The target is butyrophilin 3 from Cypriniformes, possibly a single domain of the protein.

Target sequence: MKFICVTLLIISGITDSRSEQYKVVGPTDPVFAAAGEDVILPCSVKPNISVVDMRVEWFRPDLKDSQVHLYDDHVDKYTDQIQSYRGRTELNNQELQRGNASLKLSSVRVSDEGRYKCFIQSKYQYDDTTVNVSVEGE

Starting nanobody, numbered sequentially along the chain: QVQLQESGGGLVQAGGSLRLSCAASGNIDSSTVMGWYRQAPGKEREFVAGIRDTIISYADSVKGRFTISRDNAKNTVYLQMNSLKPEDTAVYYCAARDLARDETYWGQGTQVTVSS

Here is the predicted structure of the unmutated complex.
């Protein structure tokens, strides 16, 4: 029996609350970054609704301590951030208002190469996408 | 691989309460979103509640009436349903979204019927 649910998208007949429904989208191809430079890891919601009131979590699921960046309760939180990412991650707060949760990763290292999850959770639903990062250099 | 088994459904009068349980087998980690969905006859399956770690989401139609919780020691997720309405009548499904593997696992469902 085949599962038909790559995302946790639910379509309901609820009026106006459908403006709260979204899909998290990211690139289909790997994102290429040069060591020592900055890179944007794309992630946005469709339709382009505000994610300011949502939890936005970037993490590397293949790592034991996986959190790359957390935005929650209207602020960035760093308590559980992987130490090697400290000071190198940023969300654009104005773009959150437009549904853009892309992560700026500064001073990219070869060790940043790998699989990233962008997970966006509202009080009504959640969804996620994968961003593969390839790092060239060194 | 995760297997899910729901329990606790049944018939209840409007205004009453039920507690659903979802026992999970297999490895559940911090990359897994556990949730409840429901499907009324002739309607599409809809999201009810989800929990990952300590972060919780509820569908607007159940917020304030339903509470999702997790007992990691028993590998079990619960849905406490209070102030039930006839509109809550549905088959309730437990789901586990494994973010690391991009996979979703479903239980077989449990019937909840709310009589007026």
């Amino acid at each position: 029996m085949k599962f038909i649910c790559v995302t946790l998208l639910i379509i309901s007949g609820i009026t106006d609350s459908r403006s709260e429904q979204y899909k998290v989208v990211g690139p289909t191809d790997p994102v290429f970054a040069a060591a020592g430079e900055d890179v944007i890891l794309p992630c946005s919601v469709k339709p382009n609704i505000s994610v300011v009131d949502m939890r936005v979590e970037w993490f590397r699921p293949d790592l034991k301590d996986s959190q790359v960046h957390l935005y929650d309760d209207h602020v960035d939180k760093y308590t559980d951030q992987i130490q090697s990412y400290r000071g190198r991650t940023e969300l654009n707060n104005q773009e959150l208002q437009r549904g853009n949760a892309s992560l700026k990763l500064s001073s990219v290292r070869v060790s940043d190469e790998g699989r990233y999850k962008c997970f966006i959770q509202s009080k009504y639903q959640y969804d996620d996408t994968t961003v593969n990062v390839s790092v060239e250099g060194e | 691989q995760v297997q899910l088994q729901e329990s606790g459904g049944g018939l209840v009068q409007a205004g009453g309460s039920l507690r659903l349980s979802c026992a999970a087998s297999g490895n559940i980690d911090s990359s897994t979103v556990m949730g409840w969905y429901r499907q009324a006859p002739g309607k599409e399956r809809e999201f009810v509640a989800g929990i990952r770690d300590t972060i919780i989401s509820y569908a607007d139609s159940v917020k304030g009436r339903f509470t999702i919780s997790r007992d990691n020691a028993k590998n079990t997720v619960y849905l406490q349903m209070n102030s039930l309405k006839p509109e809550d009548t549905a088959v309730y499904y437990c789901a586990a979204r494994d973010l690391a593997r991009d996979e979703t696992y479903w239980g077989q469902g449990t019937q909840v019927t709310v009589s007026s």

All structures and outcomes here are computed, with binding predicted by scoring modelled interfaces rather than measured.

The first mutant, S57→Y in the binder's CDR2, ranks worse than the starting design. The serine makes hydrogen bonds to the target's Q121 and to the backbone of its S122, at the start of a loop. Tyrosine also has a hydroxyl, but carries it at the far end of a large ring, where it probably cannot reach the same partners. The mutant yields no reliable pose, so its new contacts are unknown. The starting design remains the current lead.

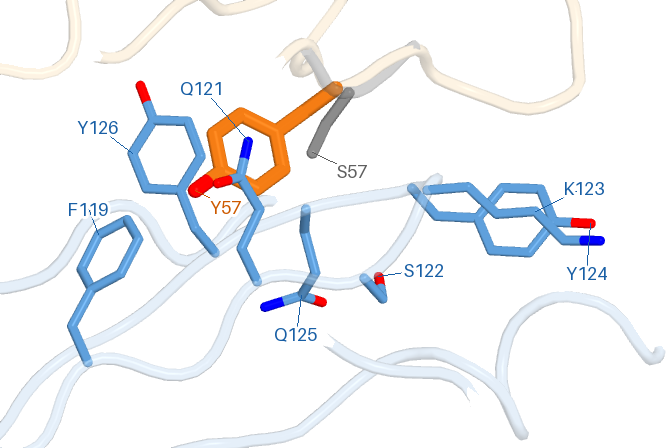
S57→Y laid onto the earlier pose near target Q121, S122 and Y124, with the old side chain in gray, the new one in orange and the target's residues in blue. In every panel, a dashed line is a polar contact in that particular model; only those that persist from model to model count as bonds in the text.

With S31→V in CDR1, predicted binding is weaker. The original serine only grazes the target's F59 and P61. Valine is more hydrophobic, which might suit those two rings, but it is short and branches right beside the backbone, so it may add bulk without adding useful reach. The model cannot place this mutant with confidence, and the serine stays.

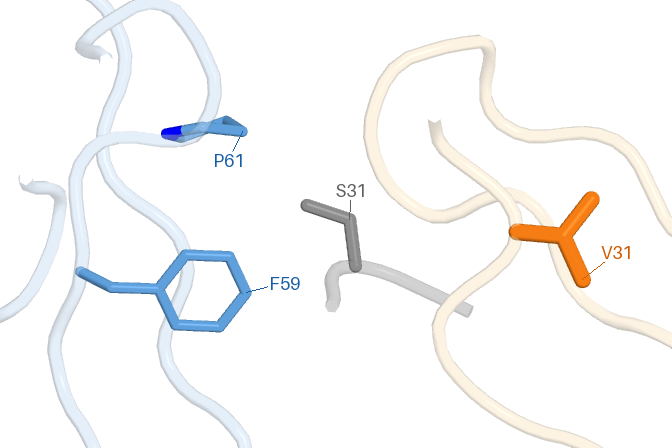
S31→V overlaid on the earlier pose, beside target F59 and P61.

R52→L, in CDR2, is far inferior by the score. The arginine forms a salt bridge with the target's E57 while lying against its F59 and F119. Leucine offers neither a charge nor the broad, flat end of an arginine, and it is shorter. No dependable pose emerges to show which loss matters, but being hydrophobic is evidently not enough at this position.

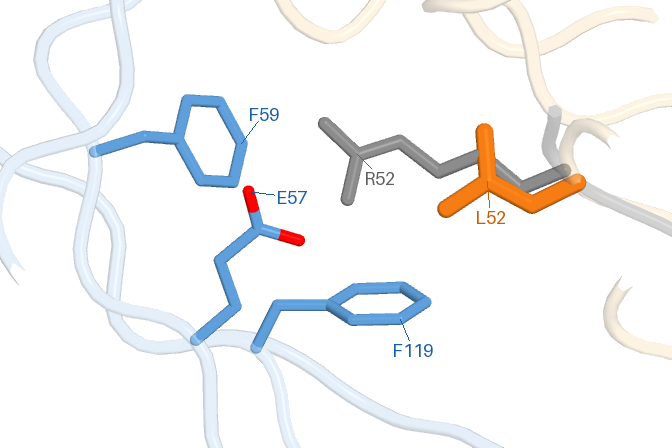
R52→L with target E57, F59 and F119.

The replacement S57→G ranks far worse than the current lead. Glycine removes the side chain, and with it the hydroxyl available for hydrogen bonding to the target's Q121 and S122. It also makes the backbone more flexible, which could loosen this part of CDR2. Both explanations are inferences, since the mutant's position on the target is uncertain.

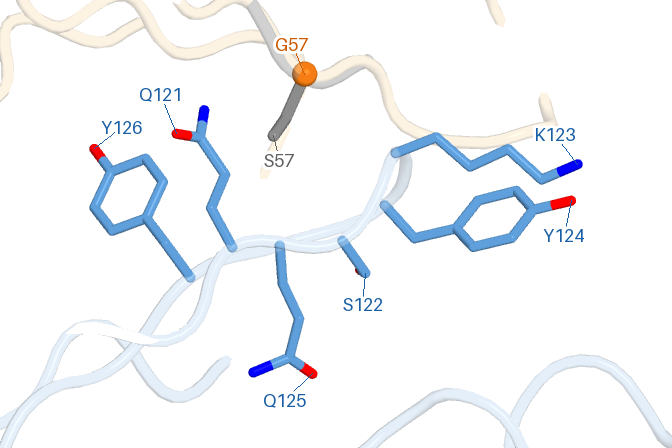
S57→G placed on the earlier pose, next to target Q121, S122 and K123.

Predicted binding is much weaker for D102→S in CDR3. The aspartate sits in a mixed electrostatic setting, forming a salt bridge with the target's K117 while lying close to the like charge of its D128. A neutral serine would remove the attraction and the repulsion together. The modelled complex is too uncertain to inspect, but the result suggests that the attraction is worth more.

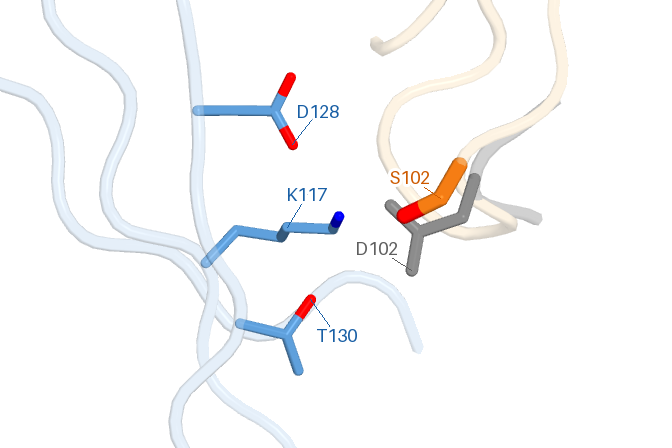
D102→S superimposed on the earlier pose, with target K117, D128 and T130.

D102→A also ranks far worse, again without a trustworthy pose. Alanine gives up the same salt bridge to the target's K117 and cannot offer even a side-chain hydrogen bond in its place. With a small polar residue and a small nonpolar one faring alike, the missing carboxylate is the likely common cause. The binder keeps D102.

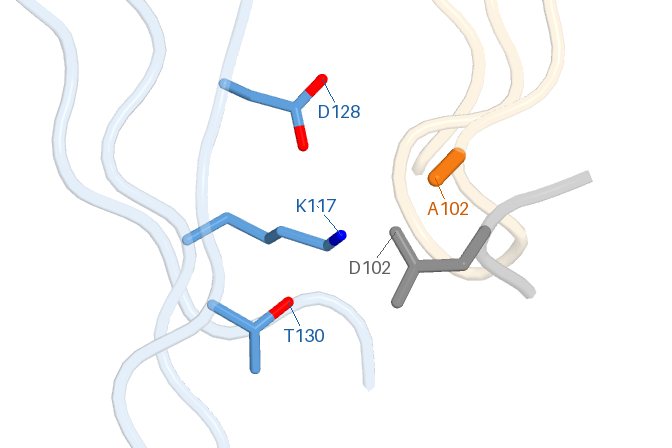
D102→A near target K117, D128 and T130.

S31→L is far superior by the score and becomes the current lead. Where serine hardly reached the target's F59 and P61, leucine rests against both. It branches one carbon farther out than valine, which plausibly lets it deliver its nonpolar tip to this patch.

The pose shifts as well. The binder's R52 leaves the target's F59 and comes near the positive charge of its R55, and the binder's L99 loses a backbone hydrogen bond to target K117. The new hydrophobic contact appears to outweigh these costs.

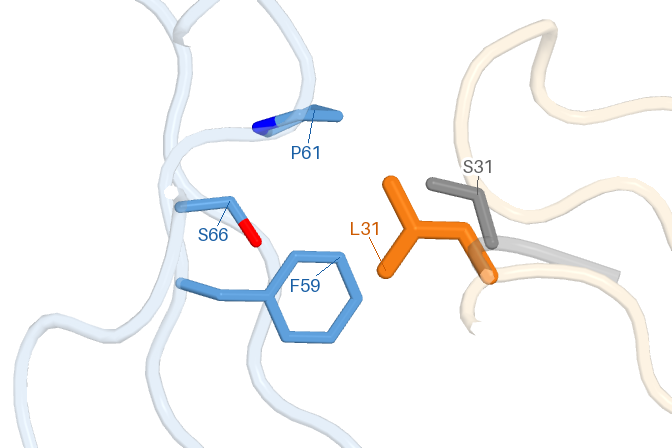
S31→L with target F59, P61 and S66.

For V33→A in CDR1, predicted binding is much weaker than for the new lead. The valine sits against two aromatic residues on the target's strands, F119 and Y126. Alanine has two fewer carbons and would probably leave a gap against these rings. No convincing pose is available to confirm that, and valine is retained.

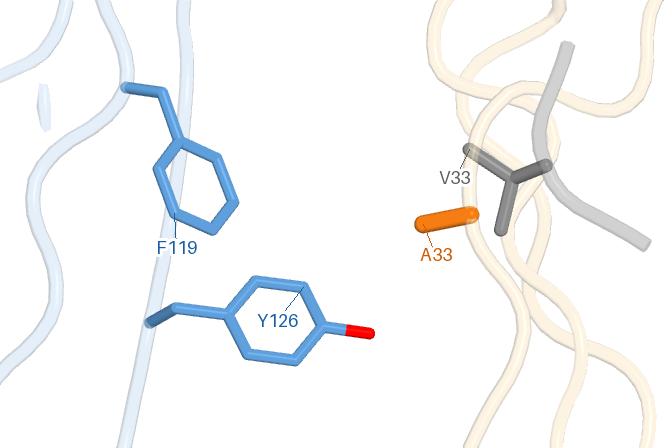
V33→A beside target F119 and Y126.

The double mutant R52→Y + A100→R ranks better and takes over as the current lead. At binder position 52, tyrosine keeps the contact with the target's F119, giving up the salt bridge to E57 but also escaping the repulsion from R55. That salt bridge is therefore dispensable in this setting. The flat ring may stand in for arginine against F119 in a way that leucine could not, although leucine was tried in a different background.

In CDR3, A100 offered only a backbone hydrogen bond to the target's R115. Arginine keeps that bond, lies against target P61 and adds hydrogen bonds to the backbone of P61 and L63, a natural role for a long side chain tipped with donors. Nearby, the binder's L99 loses its packing against target K117. Both replacements are carried forward, and because they arrive together, neither can be given the credit alone.

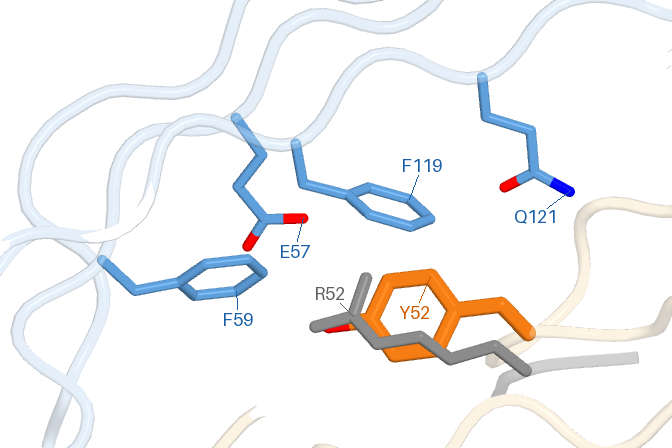
R52→Y with target E57, F59, F119 and Q121.

L31→F is far inferior to the current lead by the score. Leucine in this CDR1 position touches both F59 and P61 on the target, whereas phenylalanine holds on to F59 only. The rigid ring seems unable to fit against both at once. Together with the valine result, this suggests that the patch selects for length and shape as well as hydrophobicity.

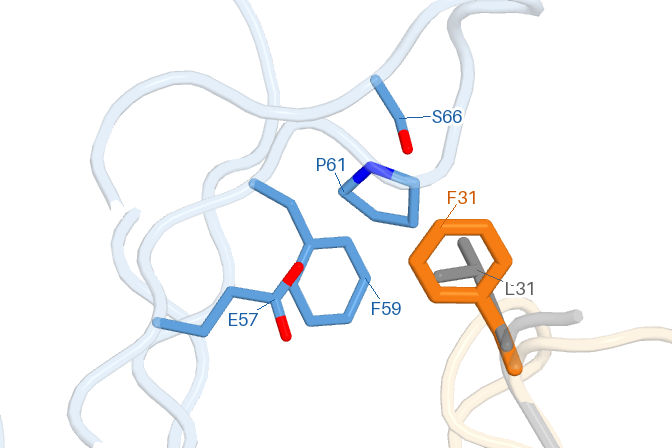
L31→F near target E57, F59, P61 and S66.

S57→A makes predicted binding much weaker. In the current lead, the serine hydrogen-bonds to the target's Q121 and the backbone of S122, and also nestles against Y124 and Q125. Alanine merely brushes Q121, S122, K123 and Q125. The binder's framework K63 is no longer close to the like charge of target K123, but any relief does not compensate. Since alanine is serine minus its hydroxyl, this is the cleanest evidence that the hydroxyl matters.

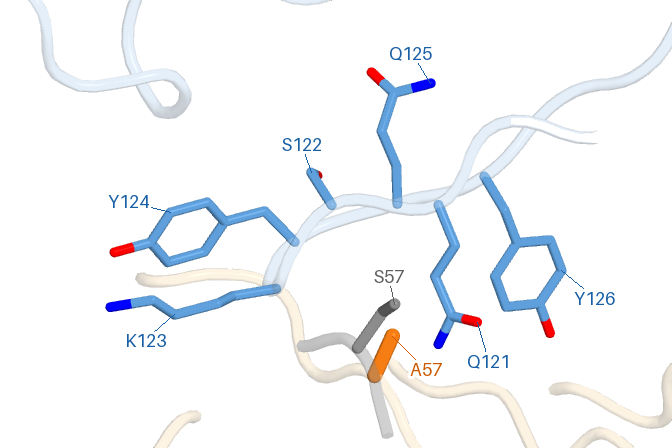
S57→A against the target's stretch from Q121 to Y126.

Y58→I, in CDR2, ranks far better and is adopted as the current lead. Tyrosine and isoleucine make the same backbone-to-backbone hydrogen bond with the target's K123, so the contacts do not explain the gain. Isoleucine generally favors an extended backbone and might steady the strand that presents this bond, but that is only a possibility.

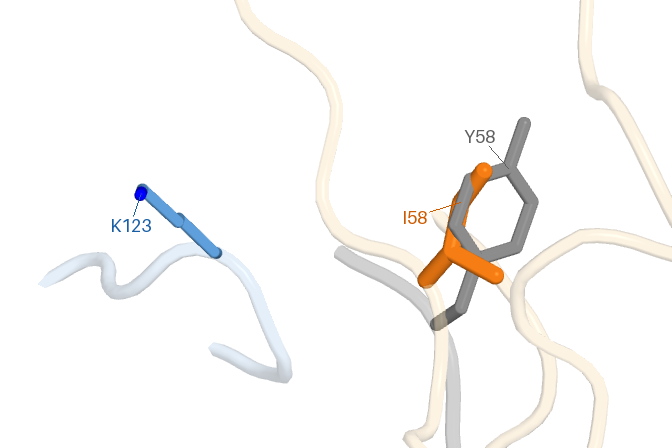
Y58→I next to target K123.

Combining L31→S + G35→E in CDR1 gives a mutant that ranks far worse. The restored serine has no lasting contact with the target, so leucine's hold on F59 and P61 is gone. The glutamate, like the glycine before it, only skims target Y126, adding a charge with no evident partner.

The binder also moves. Its Y52 gains contact with target Q121 and Y126, and its I55 with Q125, but its V33 comes away from F119 and its framework F47 from Y124 and Q125. Losing the leucine is a plausible cause given the earlier results, although the glutamate's share cannot be separated out. Neither replacement is kept.

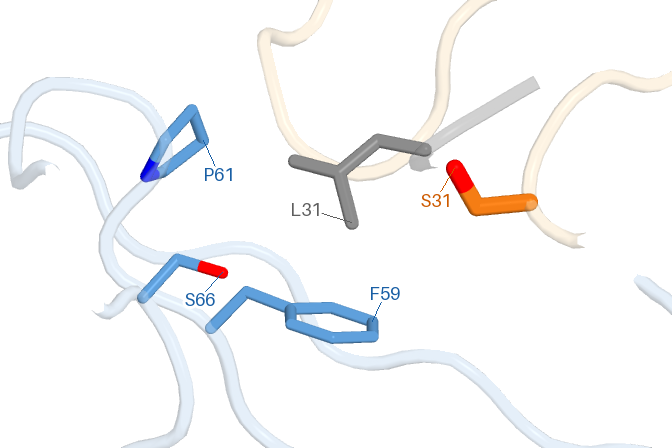
L31→S with target F59, P61 and S66.

With S57→K, predicted binding is much weaker. The serine's hydrogen bonds to target Q121 and S122 disappear, along with its packing against Y124 and Q125. The binder adopts a different pose, in which the lysine just grazes I14 near the target's N terminus. A long, charged side chain probably cannot fit the snug site that serine occupies, which is also close to the target's positive K123.

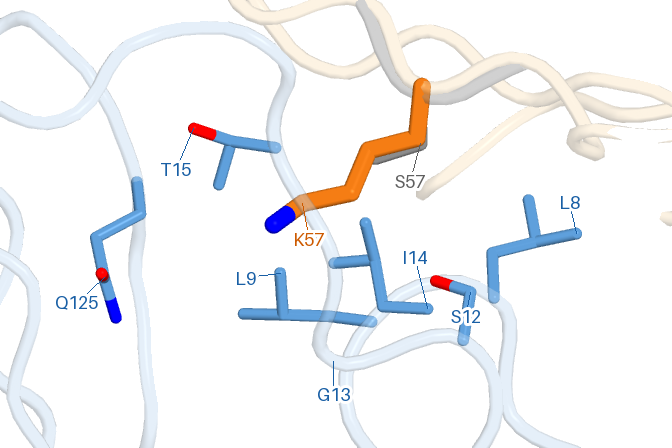
S57→K with the old binder laid onto the new pose, near target G13, I14, T15 and Q125.

V33→P + I58→Y is inferior by the score, and the current lead stands. Proline in CDR1 preserves valine's contacts with the target's F119 and Y126, and tyrosine in CDR2 preserves the backbone bond to its K123. Elsewhere, the binder's M34 gains a backbone hydrogen bond to target Y126, while its L31 slips off P61. Returning to tyrosine undoes a large earlier gain and could account for the decline, so the effect of proline itself remains unresolved.

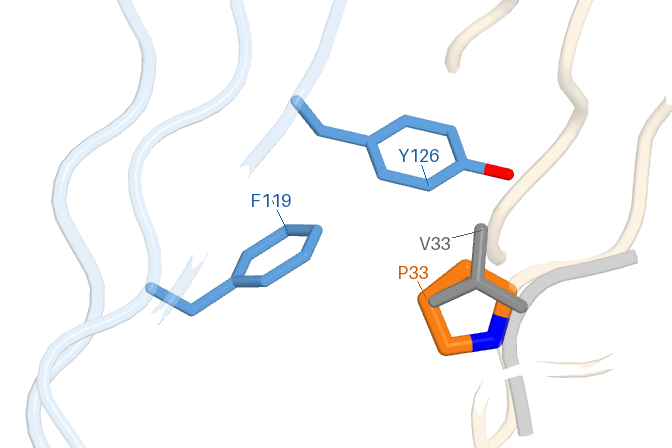
V33→P beside target F119 and Y126.

The best design overall carries S31→L + R52→Y + Y58→I + A100→R. It ranks far better than the starting nanobody, and its interface is predicted with confidence.

Final sequence: QVQLQESGGGLVQAGGSLRLSCAASGNIDSLTVMGWYRQAPGKEREFVAGIYDTIISIADSVKGRFTISRDNAKNTVYLQMNSLKPEDTAVYYCAARDLRRDETYWGQGTQVTVSS

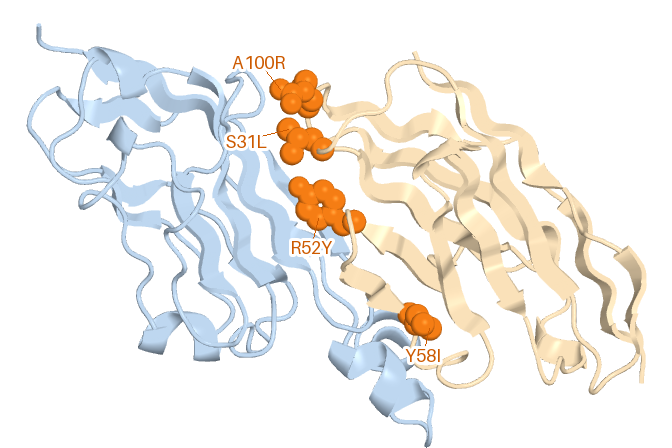
The whole final complex, with the target in pale blue, the binder in pale orange and the side chains that differ from the start as orange spheres.

The predictions favor a binder that covers this target's exposed rings with well-fitted side chains. Leucine at binder position 31 spans the target's F59 and P61, where serine, valine and phenylalanine all do less well. The binder's V33, Y52 and L99 gather around target F119, with V33 also meeting Y126. Tyrosine at 52 is supported only in combination with arginine at 100, which reaches the target's P61 loop.

Along the target's stretch from Q121 to Y126, the predictions favor a small hydroxyl-bearing serine at binder position 57 and isoleucine over tyrosine at 58. The binder's I55 and framework F47 and D60 also contact this stretch, though they are never varied. In CDR3, the preference is for a negative charge at 102 facing target K117, alongside the untested salt bridge from binder R97 to target D128. The changes to avoid are removing the charge at 102, trimming 33 to alanine, putting leucine at 52, and either enlarging the serine at 57 or stripping its hydroxyl.